The starting design is a 94-residue helical minibinder that lays its second and third helices against an SCP2 domain-containing protein from Candidatus Yanofskybacteria. All structures and binding effects described here are computed, not measured.

Target sequence: MKIIFSIKNKKFIEIYLKHGKKTLTEPRLTITSNFDILLITTLDKIVRSNKIERLSLKSVEIRGKMTFGAVSSVILKTTAKALNF

Starting design: SLEAYEEFFDEFFDYLVEISKDEDDELYKKVINIKELSYEAFQELVDDDDDDDDVKKNLEKFFMFLLRLLKFFGIDEEDVELIKELYDDFPENN

Co-folded model of the target and the binder:
């Protein structure tokens, strides 16, 4: 299982859950003042819906260019690094 | 002050390390990693903006994010709430 944080533009990202070449889910998250809440809540839904162990998910990447503000960029990067550890 | 935020992060992570140490080895490793990542993020947010008031707002938002991230990985809500109470008593709330 692999998670991809795909940066589409300055307004939103998409989160892909992949099993091999197959995309199982692809929710879209808007970059707003609530991005921190939305990011974690969406990840929680993905792991529960797909019965993924939270501590075992270690294949996460960010695709695309960081085009949004510093706080949202740091939140996304920190989340990806923490998941990969 | 920013120094006060650094001291708060130190105390915050000292507590989390202690409570996770004997519970779950994978959770303990995640807490250590998130601690290291938070210092990198702290520096990045401080360097991004010269206005101390803007930096303080960004650090507060990042701290609230850290609580959500730690809860996601398995830190009990009771412990997260205790840490939040310590933050609310923090002098920088004035």
């Amino acid at each position: 299982m692999k998670i991809i944080f795909s940066i589409k533009n300055k307004k939103f990202i998409e989160i892909y859950l992949k099993h091999g070449k197959k995309t199982l889910t692809e929710p879209r998250l808007t970059i707003t003042s609530n991005f921190d809440i939305l990011l974690i809540t969406t990840l929680d839904k993905i792991v529960r819906s797909n019965k993924i162990e939270r501590l075992s998910l270690k294949s996460v990447e960010i695709r695309g260019k960081m085009t949004f503000g510093a706080v949202s960029s740091v939140i996304l990067k920190t989340t990806a690094k923490a998941l990969n550890f | 002050s920013l120094e006060a935020y650094e001291e708060f992060f130190d105390e915050f992570f000292d507590y989390l390390v202690e409570i996770s140490k004997d519970e779950d080895d994978e959770l303990y490793k995640k807490v250590i990693n998130i601690k290291e990542l938070s210092y990198e993020a702290f520096q990045e947010l401080v360097d991004d903006d010269d206005d101390d008031d803007d930096v303080k707002k960004n650090l507060e938002k990042f701290f609230m994010f850290l609580l959500r991230l730690l809860k996601f990985f398995g830190i009990d809500e009771e412990d997260v709430e205790l840490i939040k109470e310590l933050y609310d008593d923090f002098p920088e709330n004035n």

From helix 2, binder L37 and L45 rest along the target helix that carries V74, T78 and A82, while binder K30 hydrogen bonds to the backbone of target A82, L83 and F85. From helix 3, binder F65 lies among target D36, I40, I75, T78 and T79. Binder F72 meets target I40, L43, D44, V47, R54 and L83, and binder F73 covers target L55, A82 and L83.

Each mutant is built on the best design so far, the incumbent, and compared with it. Substitutions always refer to the binder.

The first mutant, L27R+D48Q, leaves predicted affinity essentially unchanged. Both positions are in helix 2. Residue 27 only grazes target L55 as either leucine or arginine, and Q48 makes less contact with target A70 than the aspartate does. These look like peripheral contacts, and the starting design remains the incumbent.

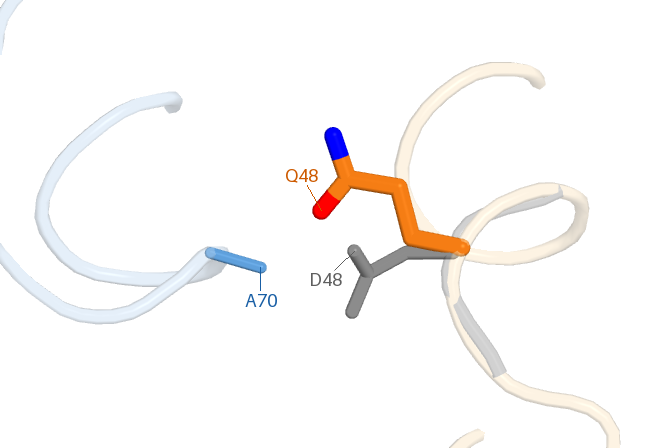
D48Q beside target A70, with the old side chain in gray, the new one in orange and target residues in blue. In every panel, a dashed line is a polar contact in that particular model; the text counts only contacts that most of the models share.

With L45R+F73Y, predicted affinity decreases sharply. In helix 2, binder L45 covers target A70, V71 and V74, a nonpolar patch with which arginine makes no lasting contact. In helix 3, Y73 keeps target L55 but loses A82 and L83. The salt bridge from binder E44 to target K77 also breaks. Both substitutions bring polar groups to hydrophobic surfaces, so either could be responsible, and the pair is dropped.

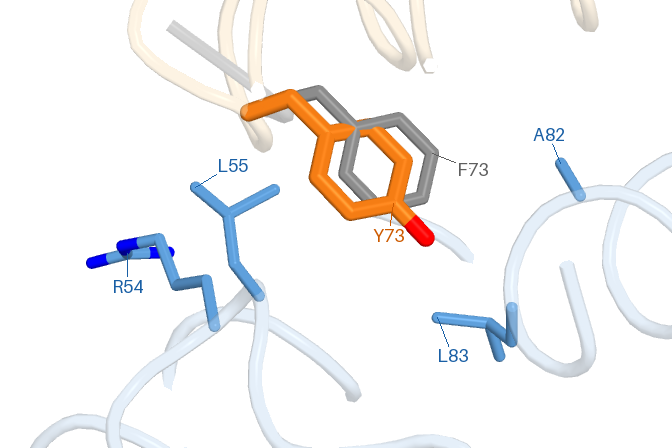
F73Y with target R54, L55, A82 and L83.

Predicted affinity increases with E26K+N33F, both in helix 2. Binder N33 reaches only target F85, whereas phenylalanine spreads across K81, A82 and F85. K26 stays against target L55 but gives up the glutamate's salt bridge to target K58. The extra surface buried by the ring is a plausible source of the gain, although the two effects cannot be separated. This mutant becomes the incumbent.

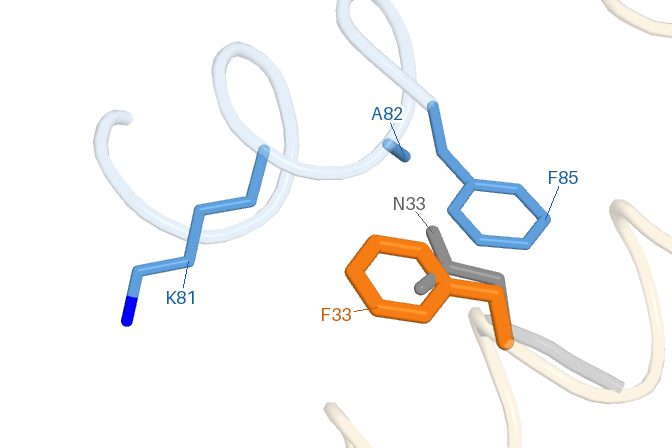
N33F with target K81, A82 and F85.

L37Q+A41L+E44I, all in helix 2, decreases predicted affinity. The larger L41 sits more fully against target V74 and T78 than alanine does. However, Q37 only brushes target K81, where leucine lies against T78, K81 and A82, and I44 loses both the contact with target V74 and the salt bridge to K77. Neighboring binder residues I34, E40 and L45 shed contacts too. Whatever L41 adds appears to be outweighed, and none of the three is kept.

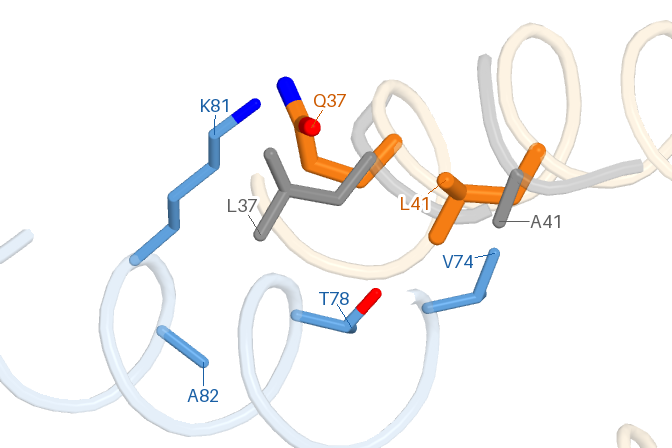
L37Q and A41L with target V74, T78, K81 and A82.

E81D makes no appreciable difference to predicted affinity. It shortens an acidic side chain in helix 4 while preserving the charge, and neither version engages the target. The incumbent stands.

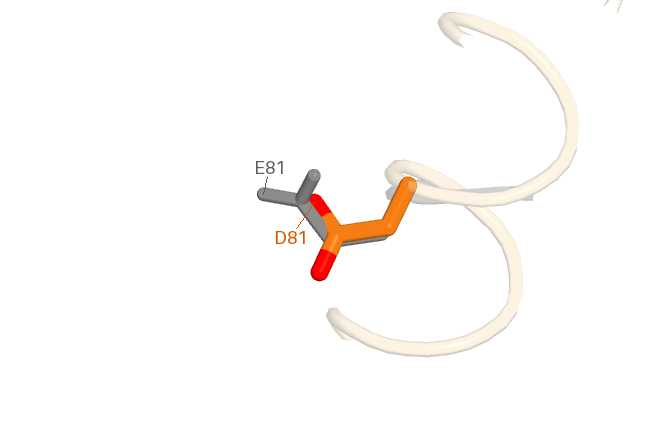
E81D, with no target residue close enough to be drawn.

Predicted affinity also holds level with L86K. Replacing leucine with a charged residue is a bigger chemical change, but this helix 4 position is likewise off the interface. The substitution is not retained.

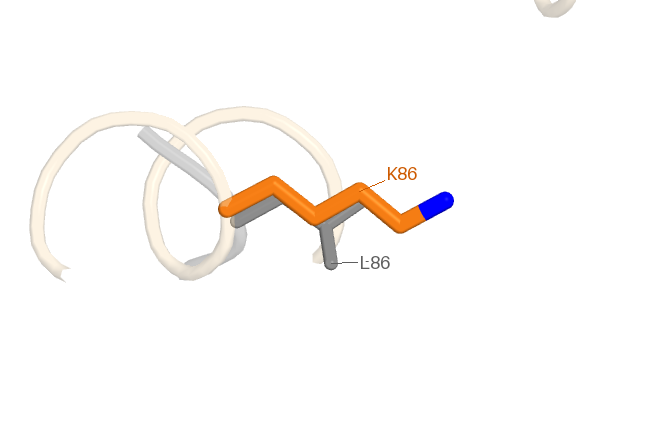
L86K, with no target residue near enough to show.

For D49A+F62L+L70F, predicted affinity increases. Neither position 49, in a loop, nor position 70, in helix 3, has a persistent target contact before or after. Also in helix 3, L62 loses the contact that phenylalanine makes with target V74. Elsewhere, binder E40 loses its salt bridge to target K81, and binder F65 moves off target I40. The contacts do not explain the gain, which may come from packing within the binder. All three substitutions pass into the new incumbent.

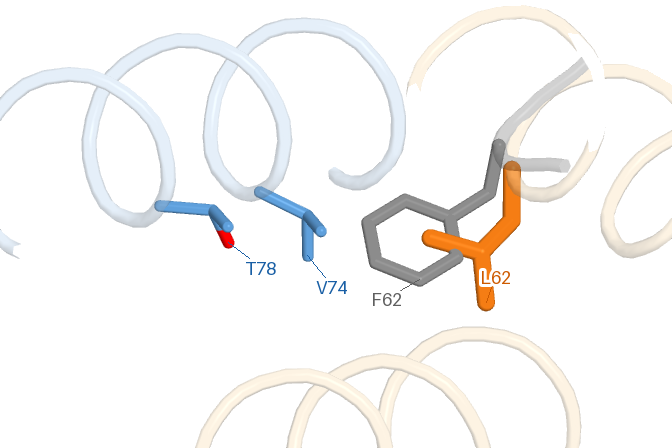
F62L with target V74 and T78.

D48S leaves predicted affinity about where it is. The small serine in helix 2 only skims target A70, against which the aspartate rests. Together with the earlier glutamine, this suggests that neither the negative charge nor the contact matters much here. D48 stays.

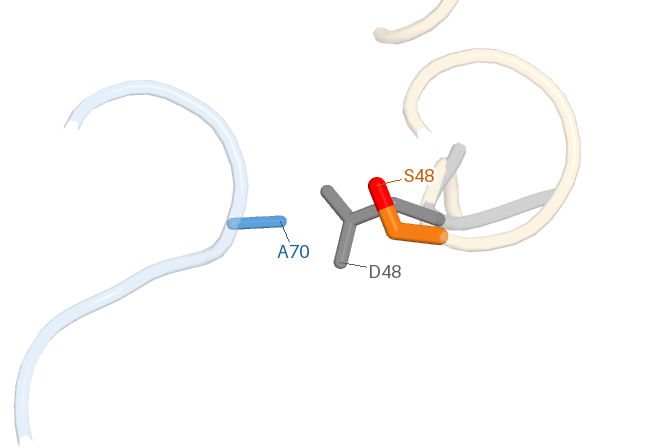
D48S beside target A70.

The F65Y mutant shows no clear change in predicted affinity. In helix 3, the tyrosine keeps the phenylalanine's contacts with target D36, I75 and T78 and reaches I40. It also hydrogen bonds to target T79 and to the backbone of I75 and T79. A buried hydroxyl must give up its bonds to water, so the new bonds may simply repay that cost. The incumbent keeps F65.

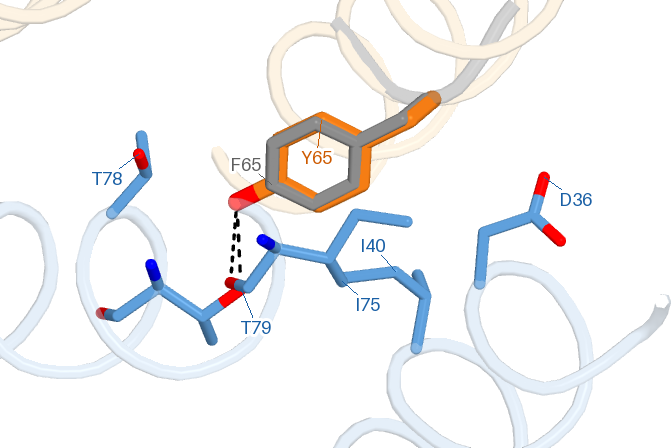
F65Y with target D36, I40, I75, T78 and T79.

A large decrease in predicted affinity follows L45Y+F72S. The bulkier Y45 retains target V71 but loses A70 and V74. In helix 3, S72 keeps the backbone hydrogen bond to target R54, yet is too small to replace the ring's packing against I40, L43, D44, V47, R54 and L83. Emptying that pocket is probably costly, though the tyrosine may share the blame. The mutant is discarded.

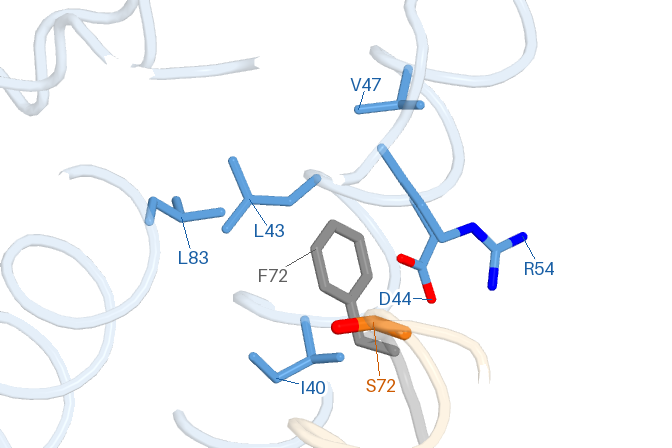
F72S with target I40, L43, D44, V47, R54 and L83.

K61N+F72L, both in helix 3, decreases predicted affinity. Binder K61 forms a salt bridge with target D36 and a hydrogen bond to the backbone of target S33. The shorter, neutral asparagine makes neither and only grazes target V71. L72 still meets target I40, L43 and D44 and keeps the backbone bond, but no longer packs against V47, R54 or L83. Either loss could account for the result, and the incumbent is unchanged.

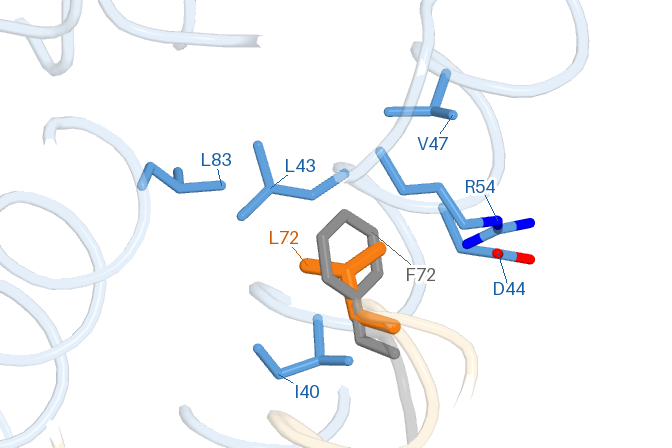
F72L with target I40, L43, D44, V47, R54 and L83.

With F72P alone, predicted affinity decreases steeply. The mutant cannot be placed on the target with any certainty, so its contacts are unknown. Proline removes the ring that fills the pocket and, lacking a backbone amide hydrogen, may also distort helix 3. It is not adopted.

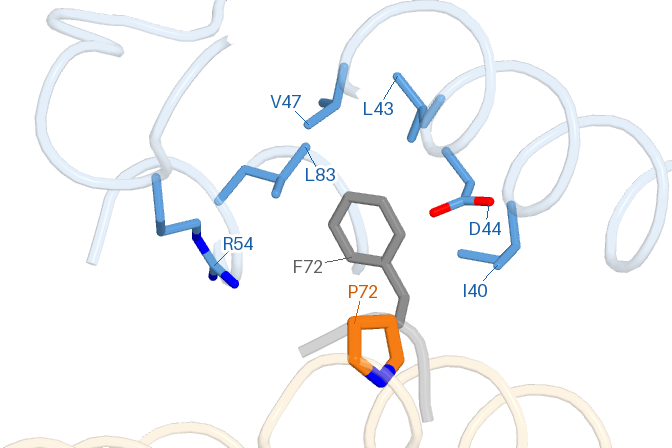
F72P with target I40, L43, D44, V47, R54 and L83.

K30Y brings a large decrease in predicted affinity. In helix 2, the lysine hydrogen bonds to the backbone of target A82, L83 and F85, where a helix ends. Carbonyls at a helix's C-terminal end lack their usual partners and suit a positively charged amino group. Tyrosine lies against target L55 and F85 but makes none of those bonds. The hydrogen bonds from binder K26 to target S56 and from the binder F72 backbone to target R54 disappear as well. Added packing seems a poor substitute for this polar network, so K30 stays.

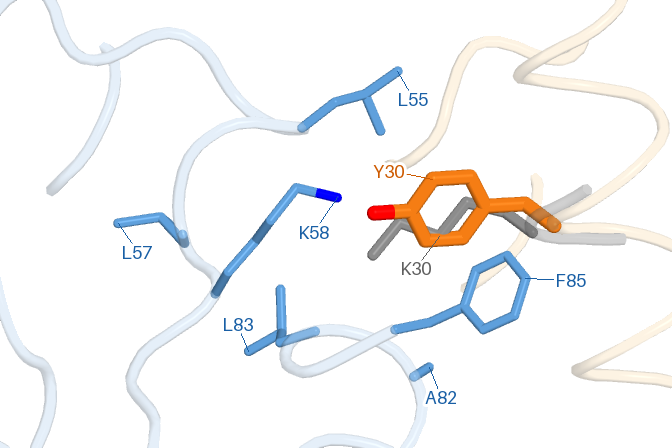
K30Y with target L55, L57, K58, A82, L83 and F85.

Predicted affinity decreases with F72M. Like leucine, methionine keeps target I40, L43 and D44 and the backbone bond to R54, while losing the packing against V47, R54 and L83. With no accompanying substitution, this mutant shows that hydrophobicity alone is not enough in the model. The pocket seems to need the breadth of the ring, and F72 is retained.

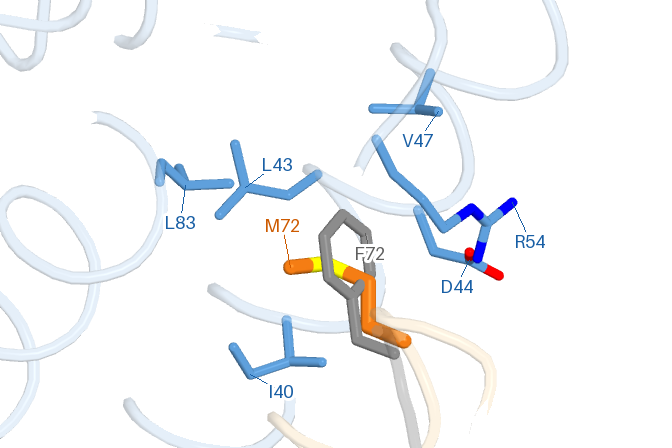
F72M with target I40, L43, D44, V47, R54 and L83.

The single substitution P91A increases predicted affinity. Neither residue makes a lasting contact with the target from this position in helix 4, so the interface offers no explanation. Alanine favors helices much more than proline does and may steady this end of the binder. The mutant takes over as incumbent.

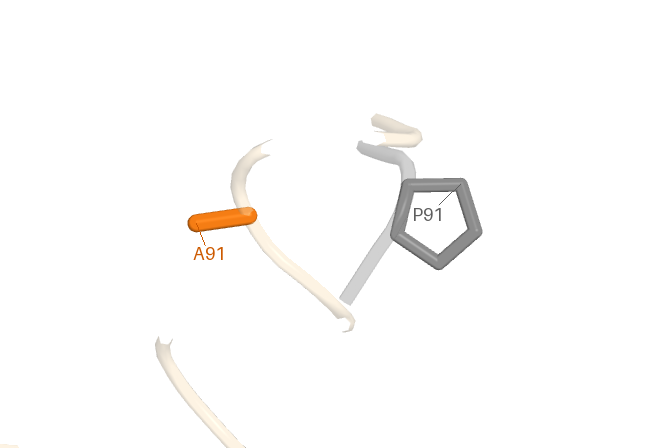
P91A, with the old binder laid onto the new pose and no target residue close enough to be drawn.

For E44R+R68N+F73N, predicted affinity decreases heavily. R44 still touches target V74, but it puts a positive charge near target K77 where glutamate forms a salt bridge. In helix 3, N68 keeps target I40 and loses I37. N73 only brushes target L83, abandoning the surface of R54, L55 and A82 that phenylalanine covers. Charge repulsion and lost hydrophobic burial probably both contribute, in unknown shares. All three are set aside.

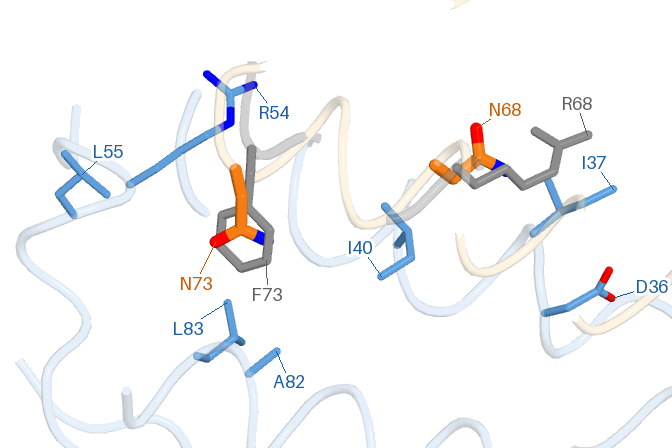
F73N and R68N with target D36, I37, I40, R54, L55, A82 and L83.

K29A+L82I has little effect on predicted affinity. Residue 29 in helix 2 only skims target F85 as either lysine or alanine, and residue 82 in helix 4 stays off the interface. With so little contact at stake, a neutral result is reasonable, and the incumbent remains.

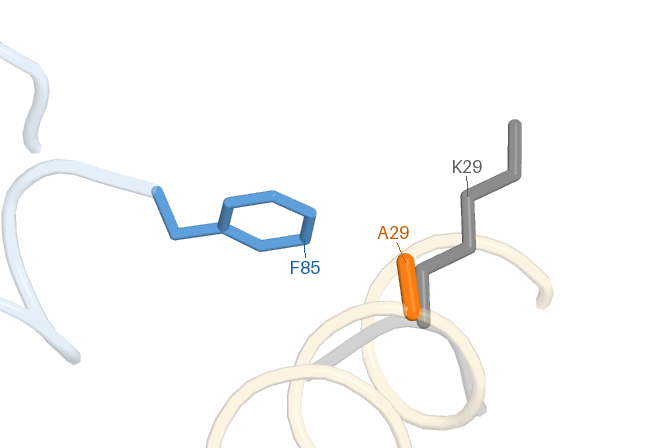
K29A beside target F85.

K30R decreases predicted affinity. Arginine preserves the charge and hydrogen bonds to the backbone of target L55 and A82, but it loses the lysine's bonds to L83 and F85. Nearby, binder F33 slips off target K81 and A82, and binder K26 loses its bond to target S56. Taken with K30Y, this suggests that the site needs lysine's compact tip, and that positive charge alone does not suffice. The substitution is rejected.

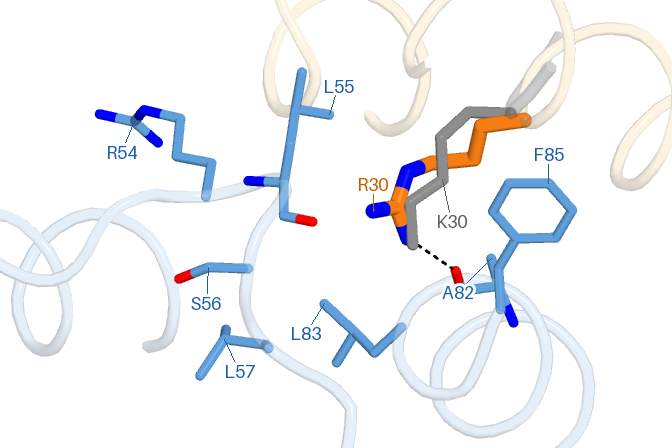
K30R with target R54, L55, S56, L57, A82, L83 and F85.

The best design overall carries E26K+N33F+D49A+F62L+L70F+P91A. Its predicted affinity is far higher than that of the starting design, and its interface is modelled with confidence.

Final design: SLEAYEEFFDEFFDYLVEISKDEDDKLYKKVIFIKELSYEAFQELVDDADDDDDVKKNLEKLFMFLLRLFKFFGIDEEDVELIKELYDDFAENN

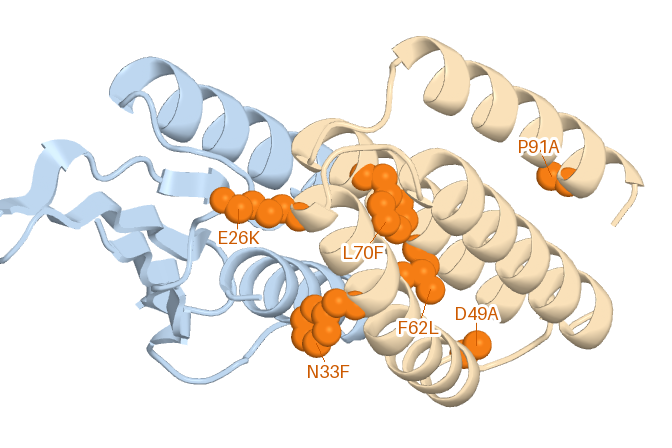
The whole final complex, with the target in pale blue, the binder in pale orange and the side chains that differ from the start as orange spheres.

Against this target, the predictions most clearly favor two binder residues, each tested on its own. One is phenylalanine at 72, filling the pocket lined by target I40, L43, D44, V47, R54 and L83. The other is lysine at 30, bonding to the backbone of target A82, L83 and F85.

Evidence from combined substitutions supports hydrophobic side chains around them: binder F73 over target L55, A82 and L83, binder F33 against target K81, A82 and F85, and binder L37 and L45 along the target helix from A70 to A82. It also supports complementary charges, with binder E44 facing target K77 and binder K61 facing target D36. Binder position 65 accepts phenylalanine or tyrosine, and position 48 tolerates different polar residues. Away from the interface, the predictions prefer alanine to proline at binder position 91.

They argue against smaller or nonaromatic residues at binder position 72, bulkier replacements for its K30 and, less directly, polar groups at its positions 37, 45 and 73 or a positive charge beside target K77.